# Mutating a minibinder against MESH1

The target is the metazoan guanosine-3',5'-bis(diphosphate) 3'-pyrophosphohydrolase MESH1.

Target sequence: MGSEAAQLLEAADFAARKHRQQRRKDPEGTPYINHPIGVARILTHEAGITDIVVLQAALLHDTVEDTDTTLDEVELHFGAQVRRLVEEVTDDKTLPKLERKRLQVEQAPHSSPGAKLVKLADKLYNLRDLNRCTPEGWSEHRVQEYFEWAAQVVKGLQGTNRQLEEALKHLFKQRGLTI

Starting binder sequence: MLTKEEAKKKILDKIDEKFKKYPPTNDYFKRLYKRLKKLKKNYKEIDAEKIDENLIFEIFFGDDPELVELYELLK

Predicted starting complex, target first:
Amino acid sequence: MGSEAAQLLEAADFAARKHRQQRRKDPEGTPYINHPIGVARILTHEAGITDIVVLQAALLHDTVEDTDTTLDEVELHFGAQVRRLVEEVTDDKTLPKLERKRLQVEQAPHSSPGAKLVKLADKLYNLRDLNRCTPEGWSEHRVQEYFEWAAQVVKGLQGTNRQLEEALKHLFKQRGLTI
Amino acid sequence: MLTKEEAKKKILDKIDEKFKKYPPTNDYFKRLYKRLKKLKKNYKEIDAEKIDENLIFEIFFGDDPELVELYELLK
Repeated sequence: MGSEAAQLLEAADFAARKHRQQRRKDPEGTPYINHPIGVARILTHEAGITDIVVLQAALLHDTVEDTDTTLDEVELHFGAQVRRLVEEVTDDKTLPKLERKRLQVEQAPHSSPGAKLVKLADKLYNLRDLNRCTPEGWSEHRVQEYFEWAAQVVKGLQGTNRQLEEALKHLFKQRGLTI
Repeated sequence: MLTKEEAKKKILDKIDEKFKKYPPTNDYFKRLYKRLKKLKKNYKEIDAEKIDENLIFEIFFGDDPELVELYELLK
């Protein structure tokens, strides 16, 4: 087992290889790996998180959902704690989007503390990204509805990290939403 | 064969079927379902090209090819 820096690089390298062909939905088609790195960076630089298990889970959080990576593969390379967090933040792709979005709201308050941190940072990254650049084909109304749904998810994550929650409250207030 | 009016109604009916199979369980989704019911009652008054503005298309419809097909008829 290497240093914490080596452990972070191992997770980042794994995620970069898994997401190598994947792009964000912005008009420029930004490489997807920028997202898990950005989520982990929010956790370290804005939330003060040093827990290597949480940070590795943030780097890996979309690998099972978006790639051919399995939870068993995550456990083999990163251990059971990381596997468990990744599992908590992975949607069940056998369900339609309507149900997956409903379940994110319903399950948020029952998430472990580490999963709540990853979910808060993920929402903060995505909402900032929506403010920076509207996704291809989205209207402003569609962006507002995304913020409204995200506010419901974040309500269930409150009581976890003041810095992330204040940043999110600021974004929601700009769109007329109170959490 | 479908008119734009018929396509609007069929879109709203198919979304209703999804809510019946996956019922709303919190205030946000219950309010969304109430919006759907109002749209169904007044579907003829809805501009076909603006039906997305009343519903969250990417969140709810992006994975349903039948709905995508129906939306193409409105364009």

Every structure and binding change described here is a computational prediction, not an experimental observation.

## Trial 1: p.Tyr22Phe and p.Phe29Asn

What impact do these binder mutations have on binding strength?

Prediction: It decreases sharply, so the starting design stays.

The binder's loop residue Tyr22 rests against the target's Pro96 and Glu99, while Phe29, in helix 2, nestles among target Leu98, Lys101, Arg102, Val105 and Trp149. The variant has no reliable modelled pose. Replacing that ring with a small polar amide probably costs more than removing Tyr22's hydroxyl, but the effects cannot be separated.

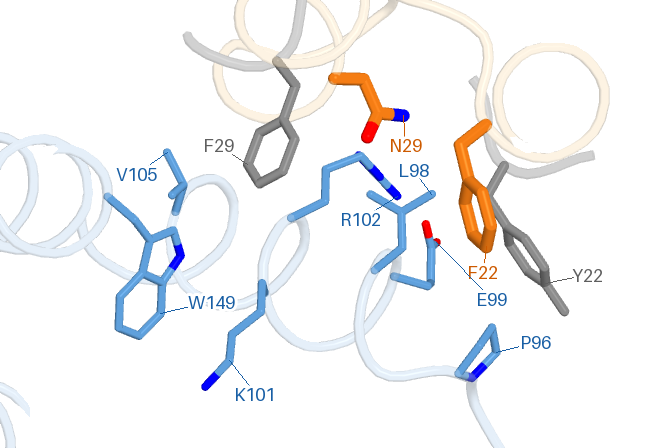
p.Phe29Asn and p.Tyr22Phe overlaid on the earlier pose near target Pro96, Leu98 and Trp149, with old side chains gray, new ones orange and target residues blue. Only one of the repeated predictions is pictured each time, with dashes for its possible hydrogen bonds; some don't hold up in repeat predictions, and the text doesn't count them.

## Trial 2: p.Tyr22Asn, p.Asn26Gln and p.Glu53Tyr

Do these mutations do anything to binding?

Prediction: Yes, they weaken it greatly and are dropped.

Besides Tyr22's packing, they put at risk hydrogen bonds from the binder's loop residue Asn26 to target Glu106, and from Glu53 in helix 3 to target His141. The latter involves backbone, so it need not depend on glutamate. With no convincing placement for the variant, the cause stays open.

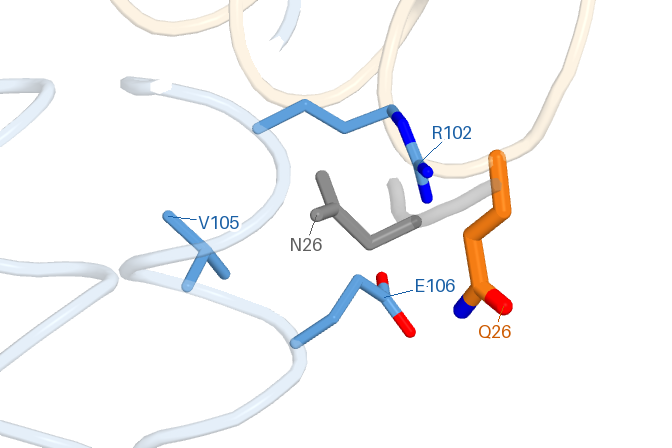
p.Asn26Gln overlaid on the earlier pose beside target Arg102, Val105 and Glu106.

## Trial 3: p.Arg31Gln, p.Glu53Tyr and p.Asn54Asp

Is this variant a poorer binder than the best design so far?

Prediction: Yes, much poorer, and it is set aside.

The binder's Arg31 (helix 2) and Asn54 (helix 3) only graze target Gln152 and His141, respectively, while Glu53 has its backbone hydrogen bond. These light contacts do not explain why the variant finds no dependable pose.

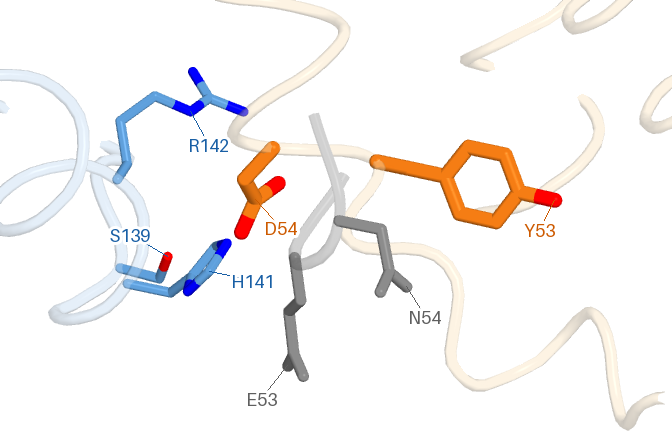
p.Asn54Asp and p.Glu53Tyr overlaid on the earlier pose near target Ser139, His141 and Arg142.

## Trial 4: p.Phe29Val and p.Glu58Asn

Relative to the best design so far, is this variant tighter or looser?

Prediction: Far looser, so neither mutation stays.

Valine is hydrophobic, but probably too short to span the target surface from Leu98 to Trp149 as Phe29 does. The binder's loop residue Glu58 also gives up its negative charge beside target Arg142. No clear binding arrangement emerges.

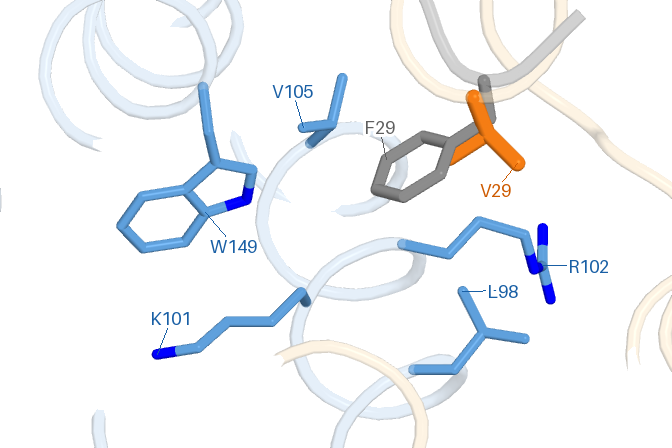
p.Phe29Val overlaid on the earlier pose among target Leu98, Lys101, Arg102 and Trp149.

## Trial 5: p.Tyr28Phe and p.Gly62Asp

How does this pair affect binding strength?

Prediction: It increases, and both mutations are carried forward.

In binder helix 2, Phe28 gives up tyrosine's hydrogen bond to target Glu145 but still packs against Glu148, Trp149 and Gln152. In the binder's loop, Gly62 hardly reached target Lys97, whereas Asp62 packs against it and forms salt bridges with Lys97 and Arg142. This charge pairing plausibly drives the gain, though neither mutation is tested alone.

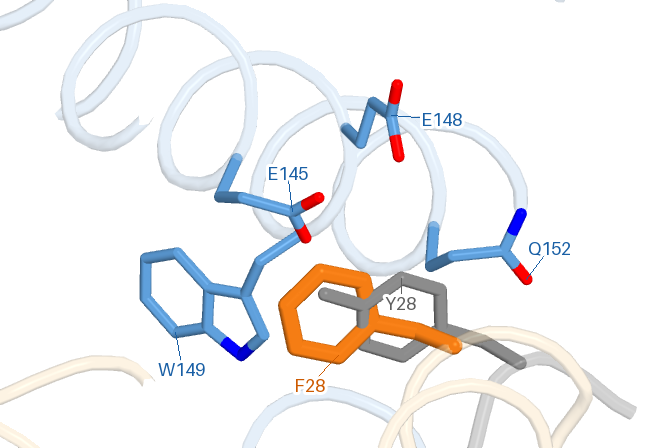
p.Tyr28Phe beside target Glu145, Glu148, Trp149 and Gln152.

## Trial 6: p.Tyr22Leu and p.Arg35Leu

Does this pair change binding at all?

Prediction: Yes, it weakens it severely and is discarded.

Leucine cannot reproduce the salt bridge between Arg35, in binder helix 2, and target Glu145. It also lacks the flat ring that Tyr22 lays against target Pro96. Either loss could matter, and the variant's pose is uncertain.

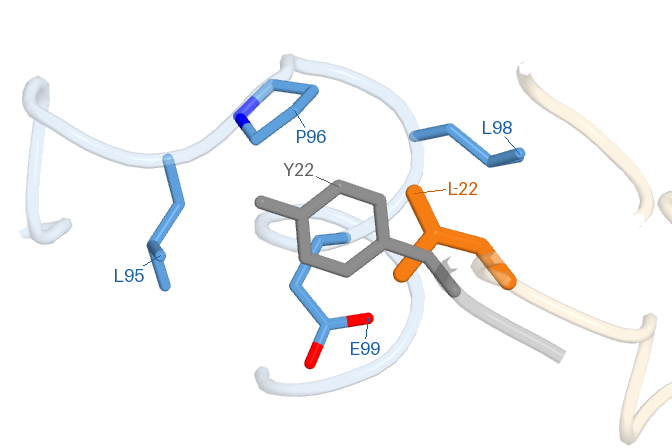
p.Tyr22Leu near target Leu95, Pro96, Leu98 and Glu99.

## Trial 7: p.Phe60Tyr

Does this mutation make a poorer binder than the best design so far?

Prediction: Yes, a far poorer one, so Phe60 stays.

This binder loop residue packs against target Leu98 with either ring. Elsewhere, binder Glu58 loses its salt bridge to target Arg142. The hydroxyl may shift the loop in this sequence context, but the contacts hardly account for so large a drop.

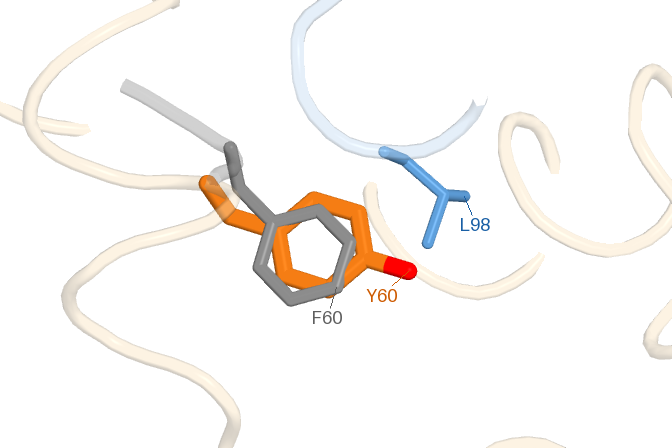
p.Phe60Tyr against target Leu98.

## Trial 8: p.Phe29Leu and p.Glu58Phe

Is this variant tighter or looser than the best design so far?

Prediction: Much looser, and it is not kept.

Binder Leu29 still touches target Arg102 but loses Leu98, Lys101 and Trp149. Binder Phe58 trades a salt bridge with target Arg142 for packing against Lys101, Arg142, Tyr146 and Trp149. The new ring apparently cannot compensate for the lost ring and charge.

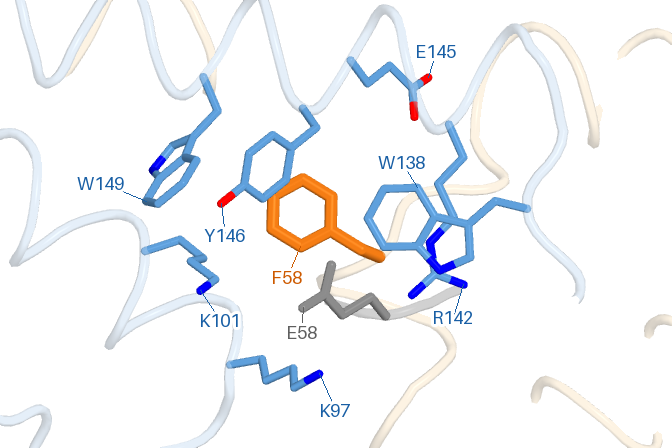
p.Glu58Phe among target Lys101, Arg142, Tyr146 and Trp149.

## Trial 9: p.Asp62Trp

What does this mutation do to binding strength?

Prediction: It falls steeply, so Asp62 is retained.

The binder's Asp62 pairs with the target's positively charged Lys97 and Arg142. Tryptophan is bulky and neutral, and the variant has no trustworthy pose. Lost charge, crowding or both may be responsible.

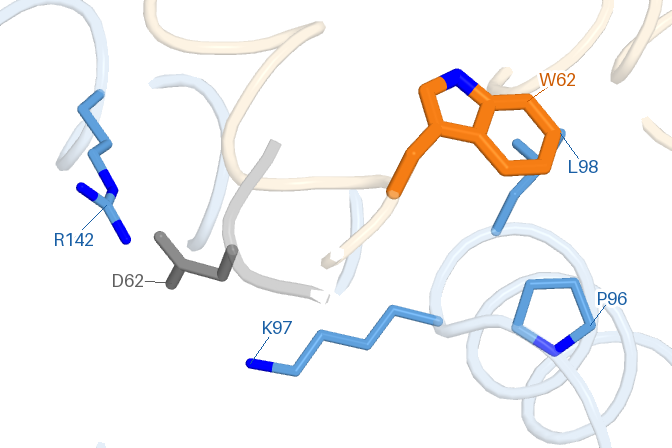
p.Asp62Trp overlaid on the earlier pose near target Lys97 and Arg142.

## Trial 10: p.Phe19Trp and p.Phe29Trp

Do these mutations make any difference to binding?

Prediction: Yes, they weaken it greatly, and both are dropped.

Phe19, in binder helix 1, and Phe29 both press on target Leu98. Enlarging both rings may crowd this shared spot, although the variant cannot be placed well enough to tell.

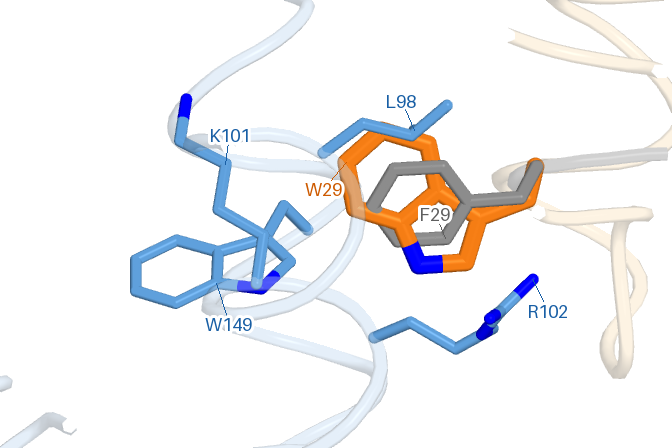
p.Phe29Trp among target Leu98, Lys101, Arg102 and Trp149.

## Trial 11: p.Asn26Tyr, p.Ile59Phe and p.Asp63Ser

Is this a poorer binder than the best design so far?

Prediction: Yes, far poorer, and nothing carries forward.

All sit in binder loops. Asn26 now packs against target Val105, Ile59 brushes Lys97 and Lys101, and Asp63 packs against Lys97 and hydrogen-bonds to its backbone. Serine may be too short for that bond, but without a credible pose no mutation can be singled out.

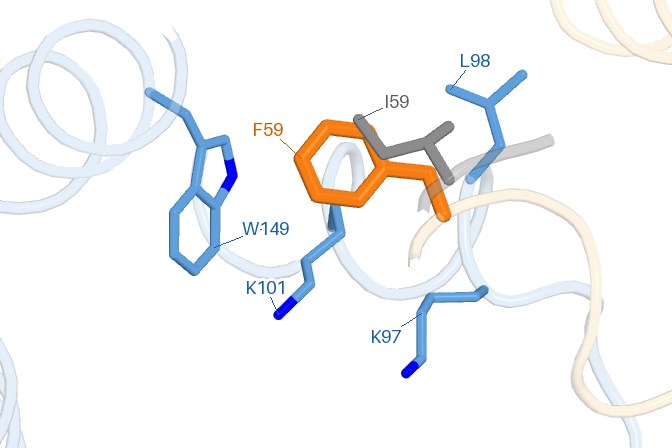
p.Ile59Phe near target Lys97, Leu98, Lys101 and Trp149.

## Trial 12: p.Arg31Tyr and p.Asp63Gln

Does this variant bind more tightly or more loosely than the best design so far?

Prediction: Much more loosely, so it is set aside.

Binder Arg31 has no lasting target contact, which makes Asp63 the more obvious suspect. Glutamine is longer and uncharged, and may suit the backbone of target Lys97 less well. The variant's placement is unresolved.

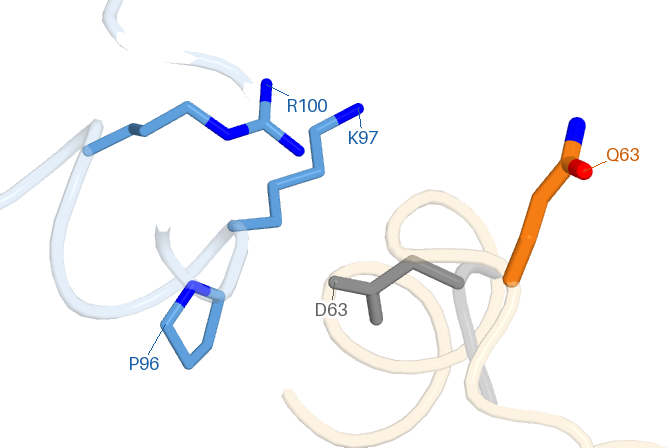
p.Asp63Gln beside target Pro96, Lys97 and Arg100.

## Trial 13: p.Leu32Gln and p.Asp63Ser

What is the impact of this pair on binding strength?

Prediction: It drops sharply, and both original residues stay.

Binder Leu32 only skims target Glu145, though a polar replacement could unsettle helix 2. Asp63's hold on target Lys97 is again at stake, and again no firm pose results. The repetition suggests that aspartate matters, without isolating it.

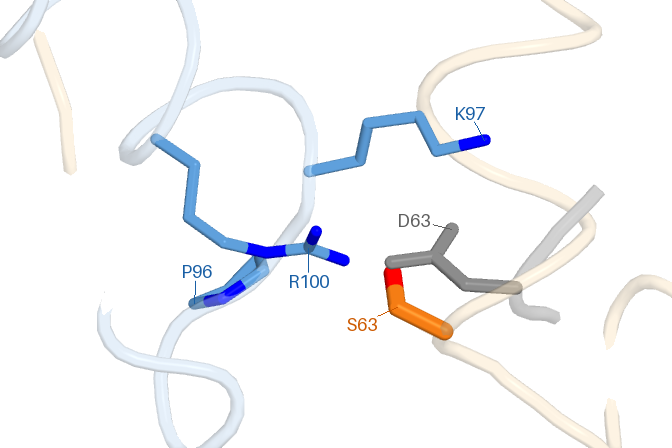
p.Asp63Ser beside target Pro96, Lys97 and Arg100.

## Trial 14: p.Ile56Asp

Does this mutation do anything to binding?

Prediction: Yes, it strengthens it, giving a new best design so far.

The local contact does not explain this: the binder's loop residue Ile56 scarcely touched target Glu145, and Asp56 puts a like charge near it. However, binder Phe57 now packs against target Arg142, and binder Glu58 switches its salt bridge from Arg142 to Lys97. The benefit may come from this loop rearrangement.

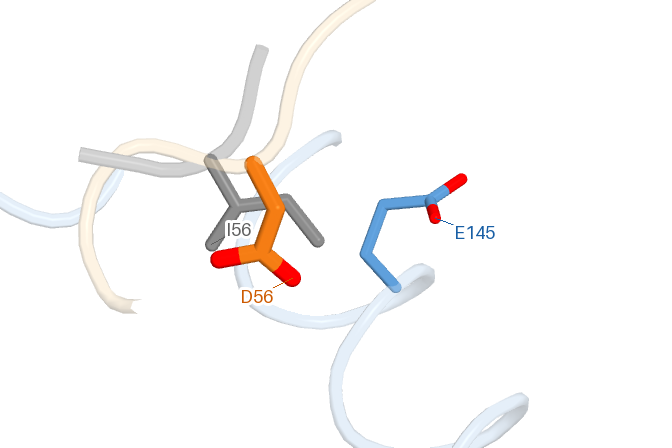
p.Ile56Asp near target Glu145.

## Trial 15: p.Ile59Tyr

Is this variant a poorer binder than the best design so far?

Prediction: Yes, much poorer, so Ile59 stays.

Binder Ile59 now packs against target Leu98 and Lys101, while Tyr59 keeps only Lys101. Binder Glu58 regains target Arg142, but the binder's Phe57 and Asp63 lose their packing on Arg142 and Lys97, respectively. With these neighbors, tyrosine seems to disturb the loop's fit.

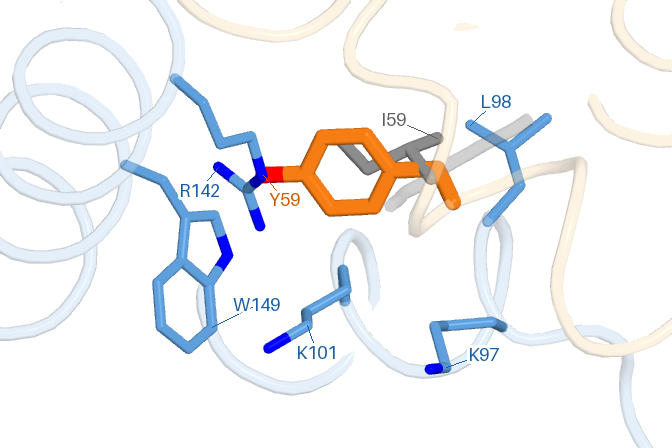
p.Ile59Tyr near target Lys97, Leu98, Lys101 and Arg142.

## Trial 16: p.Phe29Asp and p.Ile59Leu

Compared with the best design so far, is this variant tighter or looser?

Prediction: Far looser, and it is discarded.

Both binder residues pack against target Leu98 and Lys101. Asp29 might seem suited to the target's Lys101 and Arg102, but it offers little to hydrophobic Leu98 and Trp149. Leucine at 59 is the milder change, though no reliable pose shows what either does.

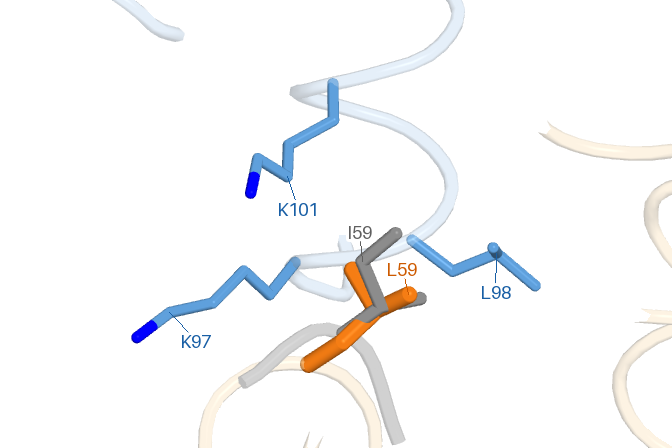
p.Ile59Leu beside target Lys97, Leu98 and Lys101.

## Trial 17: p.Lys18Ile, p.Ile59Tyr and p.Phe60Tyr

How do these mutations affect binding strength?

Prediction: It increases, and all three are carried forward.

In binder helix 1, Lys18 merely brushed target Leu98, whereas Ile18 packs against Pro96. Binder Tyr59 leaves target Leu98 and packs against Lys97, Lys101, Trp138 and Arg142, with a hydrogen bond to Lys101 and a backbone one to Lys97. Binder Tyr60 keeps Leu98 and adds Lys101.

Elsewhere, the binder's Tyr22 gains target Leu95, Phe61 gains Leu98, and Asp56 forms a salt bridge with Arg142. Binder Phe57 leaves Arg142, and Glu58 loses its bridges to Lys97 and Lys101.

Each tyrosine alone was strongly unfavorable in an earlier design. Their value apparently depends on context, perhaps on each other or on Ile18.

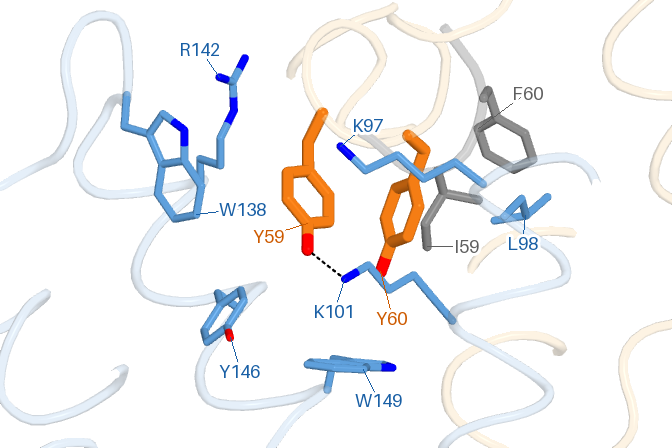
p.Ile59Tyr and p.Phe60Tyr near target Lys97, Leu98, Lys101 and Trp138, with the old binder overlaid on the new pose.

## Trial 18: p.Phe28Ile, p.Phe29Trp and p.Glu58Asp

Do these mutations change binding at all?

Prediction: Yes, they weaken it and are not kept.

Binder Ile28 preserves packing against target Glu148 and Trp149, but Trp29 loses Arg102, and the shorter Asp58 gives up Glu58's salt bridge to Arg142. Binder Thr25 loses its hydrogen bonds to target Arg102 and Glu106, and Asn26 leaves Val105. New contacts from the binder's Asn26, Arg31 and Leu32 to target Gln152, Glu145 and Leu98, respectively, apparently do not compensate.

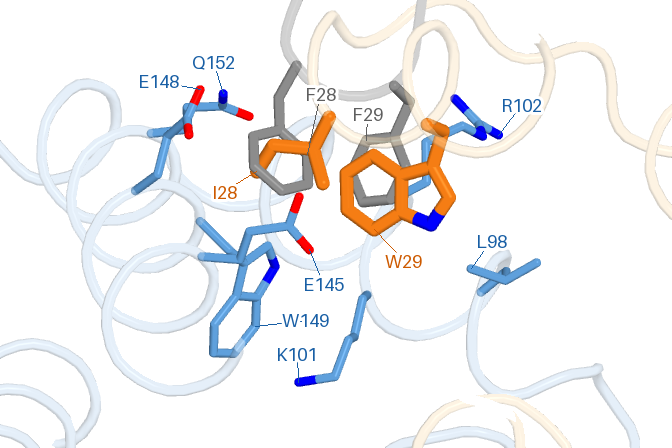
p.Phe29Trp and p.Phe28Ile near target Leu98, Arg102, Glu148 and Trp149.

## The best design

The overall best comes from trial 17 and carries p.Lys18Ile, p.Tyr28Phe, p.Ile56Asp, p.Ile59Tyr, p.Phe60Tyr and p.Gly62Asp. It is predicted to bind far better than the starting design, with a confidently modelled interface.

Final binder sequence: MLTKEEAKKKILDKIDEIFKKYPPTNDFFKRLYKRLKKLKKNYKEIDAEKIDENLDFEYYFDDDPELVELYELLK

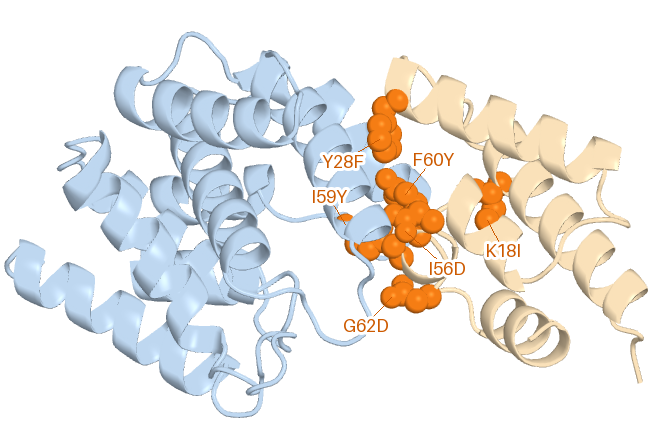
The final complex, with the target pale blue, the binder pale orange and side chains that differ from the start as orange spheres.

## What MESH1 wants from a binder

The predictions favor hydrophobic, mostly aromatic cover around the target's Pro96, Leu98 and Trp149. The binder's Ile18 and Tyr22 meet Pro96, while Phe19, Phe29, Tyr60 and Phe61 meet Leu98, and Phe28 and Phe29 meet Trp149. Every variant replacing Phe29 or Tyr22 fares worse, though always with other mutations present.

They also favor an acidic loop facing the target's basic residues. The binder's Asp56 and Glu58, joined by Asp52 in helix 3, pair with Arg142. Binder Asp62 pairs with Lys97, while Asp63 holds Lys97's backbone and pairs with Arg100. Elsewhere, binder Arg35 complements target Glu145, and Thr25 hydrogen-bonds to Arg102 and Glu106.

The predictions argue against tryptophan at binder position 62 and, less directly, against replacing Phe29, Tyr22 or Asp63. They favor tyrosines at 59 and 60 only as a set with Ile18, so avoid transplanting either one alone.